Q: The target is VasD, a type VI secretion system protein from Enterobacterales, possibly just one domain of it: MPQNRQIDLRLNATANLNASASGVAQPVKMCVVELNREGWLPPGLYQGRTCSDISTGGEVIRVTSFIMTPLETRKYQHEVPYEEERWLVVAAEFQSPGVGNGLIQLKSEARKDFNPVILIDGNHMSLLNITKP

The starting binder is a nanobody of 120 residues: QVQLVESGGGLVQPGGSLRLSCAASGFTLSDYTMSWVRQAPGEGFEWVSSINPAGETADGDSAKGRFTTSRDDAKNTLYLQMSNLQPEDTGVYYCATPGFRIDDPDSDSWGQGTQVTVSS

How does it sit on the target?

A: All structures and binding effects here come from computation rather than measurement. Numbering runs sequentially along each chain, with no antibody scheme.

The binder's CDR3 lies along a target strand, where F100 and I102 form backbone hydrogen bonds with target K75, and D108 makes a salt bridge with target R74. T33 of CDR1 and N52 and A58 of CDR2 gather around target L71. Framework residue W47 rests on the target's P27 and P70, and D61 on its V24.

Q: Does binding get worse or better with N52Y, in CDR2?

A: Much worse, most likely. The asparagine rests against target L71, whereas the tyrosine mutant has no reliable predicted placement on the target. A large ring may not fit so close to that leucine.

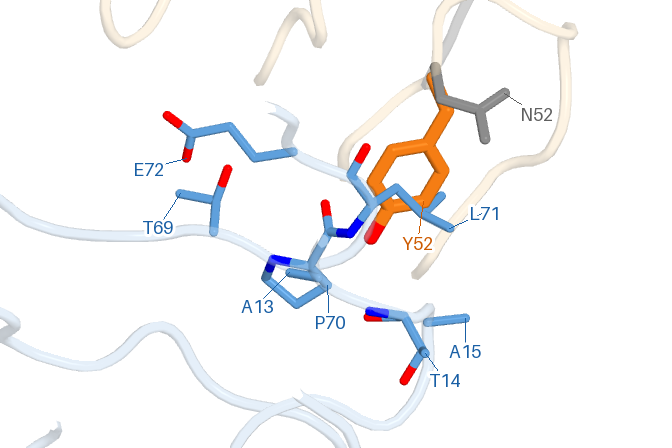
N52Y laid onto the parent's pose near target P70, L71 and E72, with the old side chain gray, the new one orange and target residues blue. Here and below, any dashes link polar atoms that lie close in one sampled model; the text follows the consensus of the predictions, so the two can differ.

Q: Is G99A, in CDR3, a poorer binder than the parent sequence?

A: Yes, it is predicted to be poorer. The glycine only grazes target R74, yet adding a methyl group leaves the binding pose uncertain. The loop may need glycine's small size or backbone freedom.

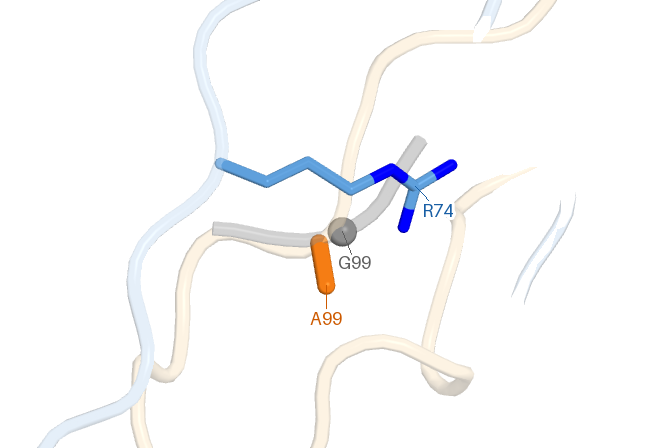
G99A beside target R74.

Q: Judge F100D, next along the loop: does binding drop?

A: No, predicted binding climbs, and this mutant becomes the parent sequence. Aspartate keeps the backbone hydrogen bond with target K75. Elsewhere, binder D103 gains a hydrogen bond to target H78 and binder E56 settles against target L71, while binder P98, R101 and D103 lose their packing against target R74, Q77 and Y76, respectively. An acid may suit the positive neighborhood of target R74 and K75, though no salt bridge from D100 appears.

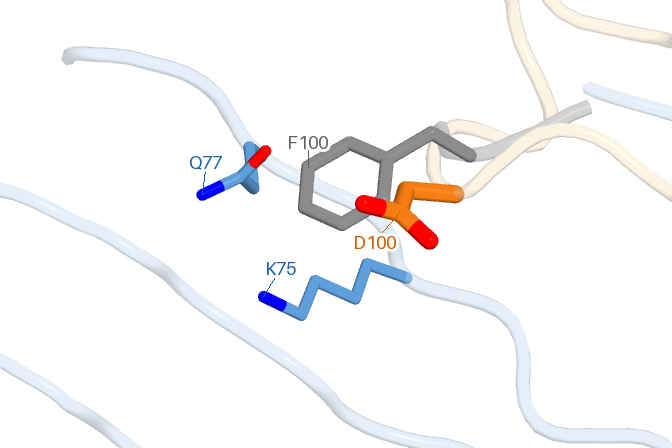
F100D with target K75 and Q77.

Q: Suppose I102S were introduced into CDR3. What would happen to binding?

A: It would probably weaken. Isoleucine nestles among target V32, T64, F66, R74, K75 and Y76, and its backbone pairs with K75. Serine gives all this up and touches only target Q77. Binder D100 and R101 also lose hydrogen bonds to target K75 and Q77. A small polar group seems unable to anchor the loop in this partly hydrophobic patch.

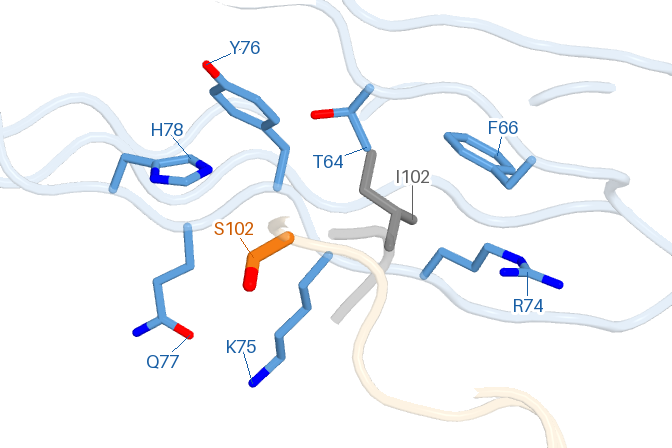
I102S among target T64, F66, R74, K75, Y76 and Q77.

Q: Does its neighbor D103Y make binding worse or better?

A: Far worse, most likely. The aspartate hydrogen-bonds to target H78, while the tyrosine mutant cannot be placed on the target with confidence. Lost charge or added bulk could be responsible.

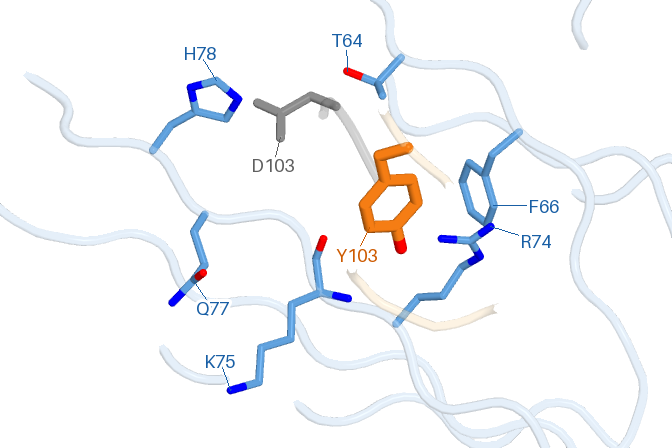
D103Y laid onto the parent's pose near target K75, Q77 and H78.

Q: Is G99L a poorer binder than the parent sequence?

A: Yes, poorer by prediction. Glycine brushes target T73 and R74, but leucine finds no lasting contact. Binder A58 leaves target A15, and binder R101 and D103 lose their hydrogen bonds to target Q77 and H78. Together with alanine, this suggests that a side chain here disturbs how the loop lies.

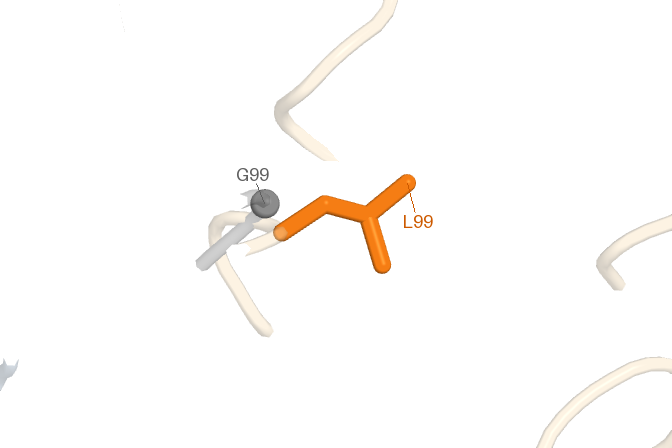
G99L, with no target residue near enough to be drawn.

Q: Judge I102F: does binding drop?

A: Yes, it is expected to drop. Of isoleucine's partners, phenylalanine retains only target R74, and the backbone bond with target K75 goes. So do the hydrogen bonds from binder R101 and D103 to target Q77 and H78. Hydrophobicity alone is apparently insufficient: serine seems too small and polar, and phenylalanine the wrong shape.

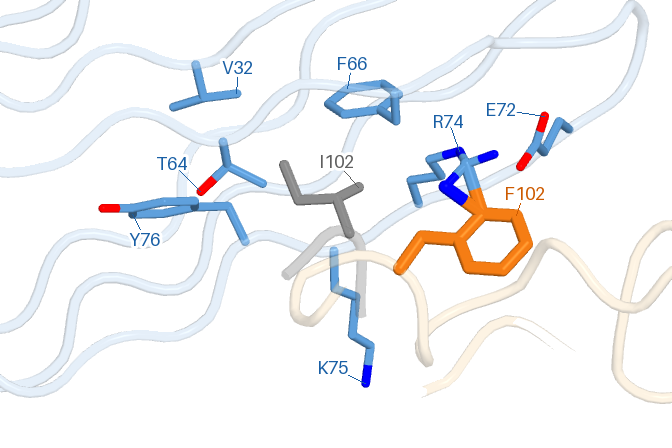
I102F among target V32, T64, F66, R74, K75 and Y76.

Q: What would happen if D103W were introduced?

A: Binding would probably weaken. Tryptophan loses the hydrogen bond to target H78 and makes no consistent contact in return. Binder D100 and R101 lose hydrogen bonds to target K75 and Q77, and binder E56 slips off target L71. Both aromatic replacements suggest that a small acid suits this position better.

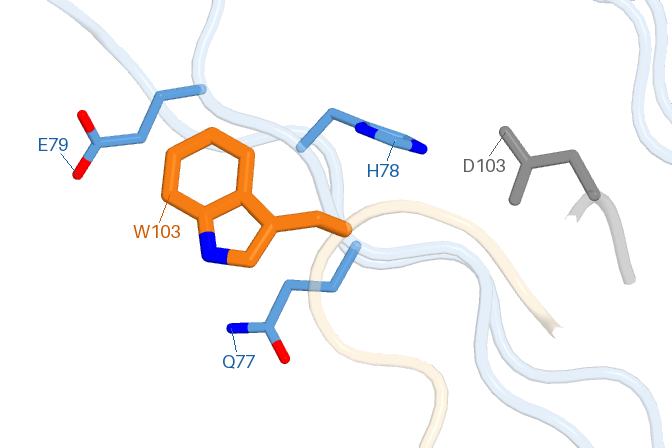
D103W near target Q77, H78 and E79, with the parent laid onto the mutant's pose.

Q: Does binding get worse or better with P98R, near the start of CDR3?

A: Much better, most likely, and the parent sequence now carries F100D+P98R. Proline merely rests on target E72. Arginine forms a salt bridge with that glutamate and hydrogen-bonds to target T69 and the backbone of target I67. It also packs against target R74, despite their like charges. Elsewhere, binder W47 gains contact with target Q26, binder D100 packs against target K75, and binder R101 adds a backbone hydrogen bond to target R74. Arginine's reach and multiple hydrogen-bond donors probably outweigh the repulsion.

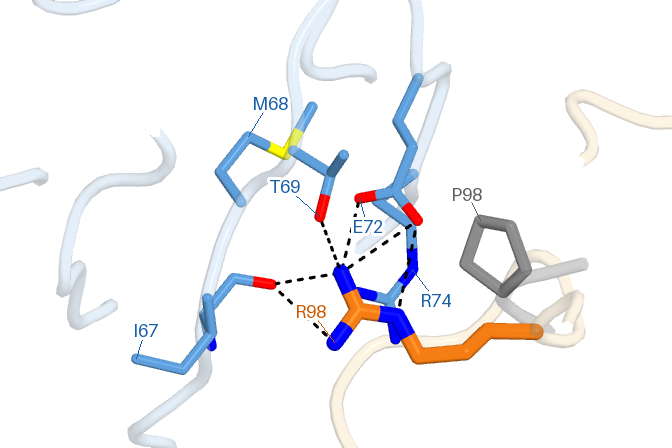
P98R with target I67, T69, E72 and R74.

Q: Is R98E a poorer binder than this parent sequence?

A: Yes, it is predicted to be far poorer. Glutamate loses the salt bridge and both of arginine's hydrogen bonds, instead lying against target E72 and bonding to the backbone of target T73. Binder G99 and R101 lose their backbone bonds to target R74, and binder D103 trades target H78 for a salt bridge with target R62. Putting one acid against another plausibly unsettles the loop.

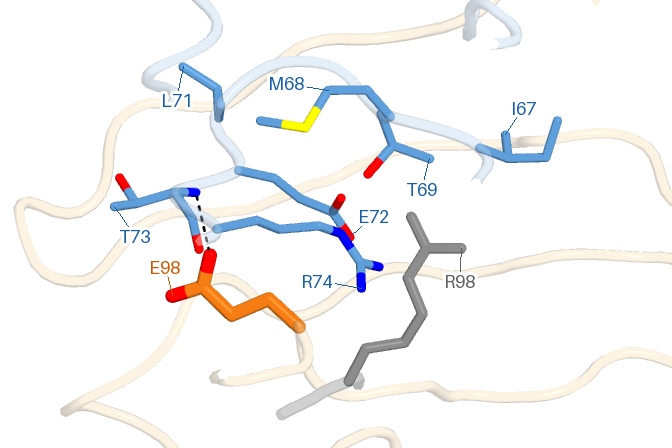
R98E with target I67, T69, E72, T73 and R74.

Q: Judge T57V, in CDR2: does binding drop?

A: No, predicted binding holds about steady, so the parent keeps threonine. That residue skims target A15 and L71, and the similarly sized valine skims only L71. Binder W47 loses its contact with target Q26, and binder R101 its bond to target Q77, at little apparent cost.

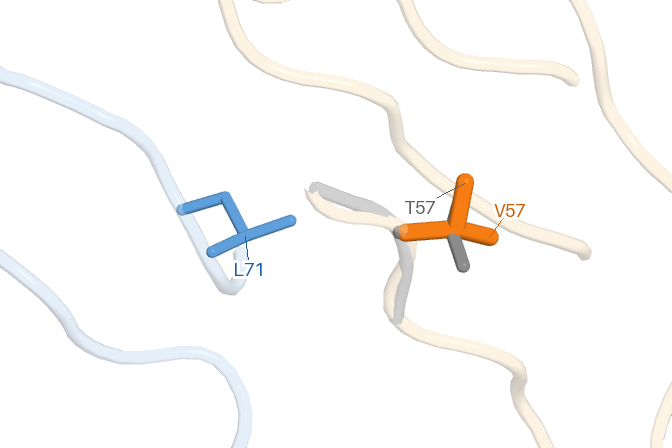
T57V beside target L71.

Q: Suppose R101Y were introduced into CDR3. What then?

A: Probably little change in binding, and the mutation is not kept. Arginine packs against target K75 and makes hydrogen bonds to target R74 and Q77. Tyrosine lacks those bonds but lies against both K75 and Q77. Its packing may compensate, or the bonds may contribute little.

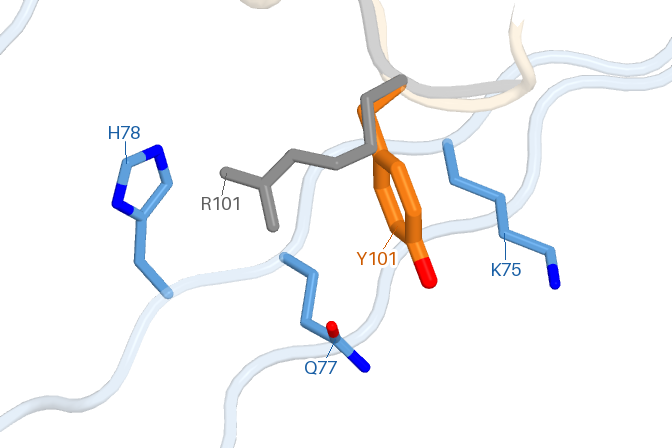
R101Y with target K75, Q77 and H78.

Q: Does binding get worse or better with R98Y?

A: Worse, most likely. Tyrosine only just reaches target E72 and R74, with no salt bridge and no hydrogen bonds to target I67 or T69. Binder R101 also loses its backbone bond to target R74. Proline, glutamate and tyrosine all trail arginine, which points to its positive, hydrogen-bonding tip as the useful feature.

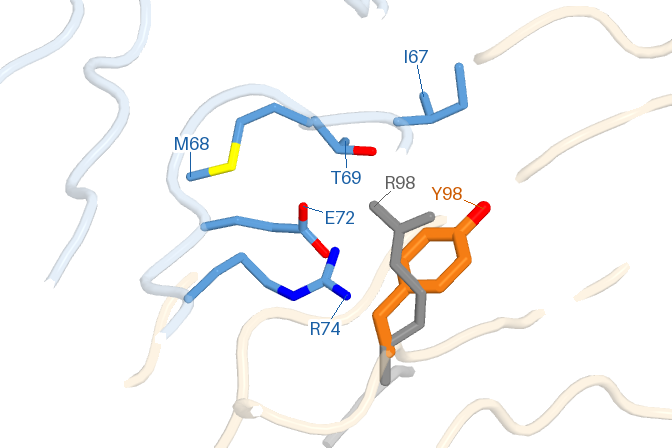
R98Y with target I67, T69, E72 and R74.

Q: Is N52F a poorer binder than the parent sequence?

A: Yes, much poorer in the prediction. Asparagine sits against target L71, but with phenylalanine no trustworthy pose emerges. Tyrosine behaved alike, so the ring's bulk is a likelier cause than tyrosine's hydroxyl.

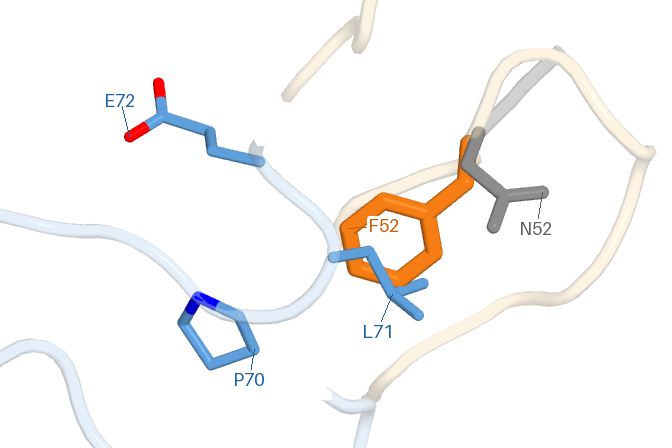
N52F laid onto the parent's pose near target P70, L71 and E72.

Q: Judge A58L, also in CDR2: does binding drop?

A: Yes, it is expected to drop sharply. Alanine tucks against target A15 and L71, and the leucine mutant has no dependable pose. The partners are hydrophobic, but there may be room for little more than a methyl group.

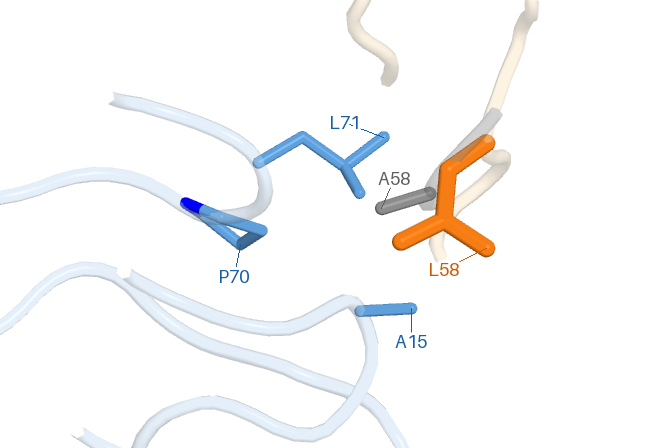
A58L laid onto the parent's pose near target A15, P70 and L71.

Q: Which design comes out best overall?

A: F100D+P98R, which has a confidently modelled interface and is predicted to bind far better than the start: QVQLVESGGGLVQPGGSLRLSCAASGFTLSDYTMSWVRQAPGEGFEWVSSINPAGETADGDSAKGRFTTSRDDAKNTLYLQMSNLQPEDTGVYYCATRGDRIDDPDSDSWGQGTQVTVSS

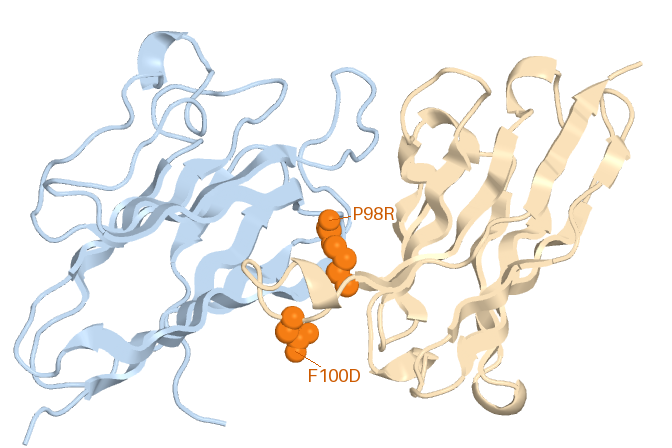
The final complex, with the target pale blue, the binder pale orange and the side chains of P98R and F100D as orange spheres.

Q: What does this target want from a binder?

A: The predictions favor a CDR3 that follows the target's strand through R74 and K75 with backbone hydrogen bonds. At binder position 98 they favor arginine, reaching target E72, T69 and I67, and at 102 the branched, hydrophobic isoleucine, seated by target V32, F66 and Y76. Glycine is preferred at 99 and aspartate at both 100 and 103, the latter facing target H78. Binder positions 57 and 101 each tolerate the one alternative tried.

Around target L71, the predictions favor the compact binder residues N52 and A58. Binder T33 and W47 also contribute contacts, though neither is varied. The changes they disfavor are aromatic rings at binder positions 52, 102 and 103, leucine at 58, a side chain at 99, serine at 102, and glutamate or tyrosine at 98.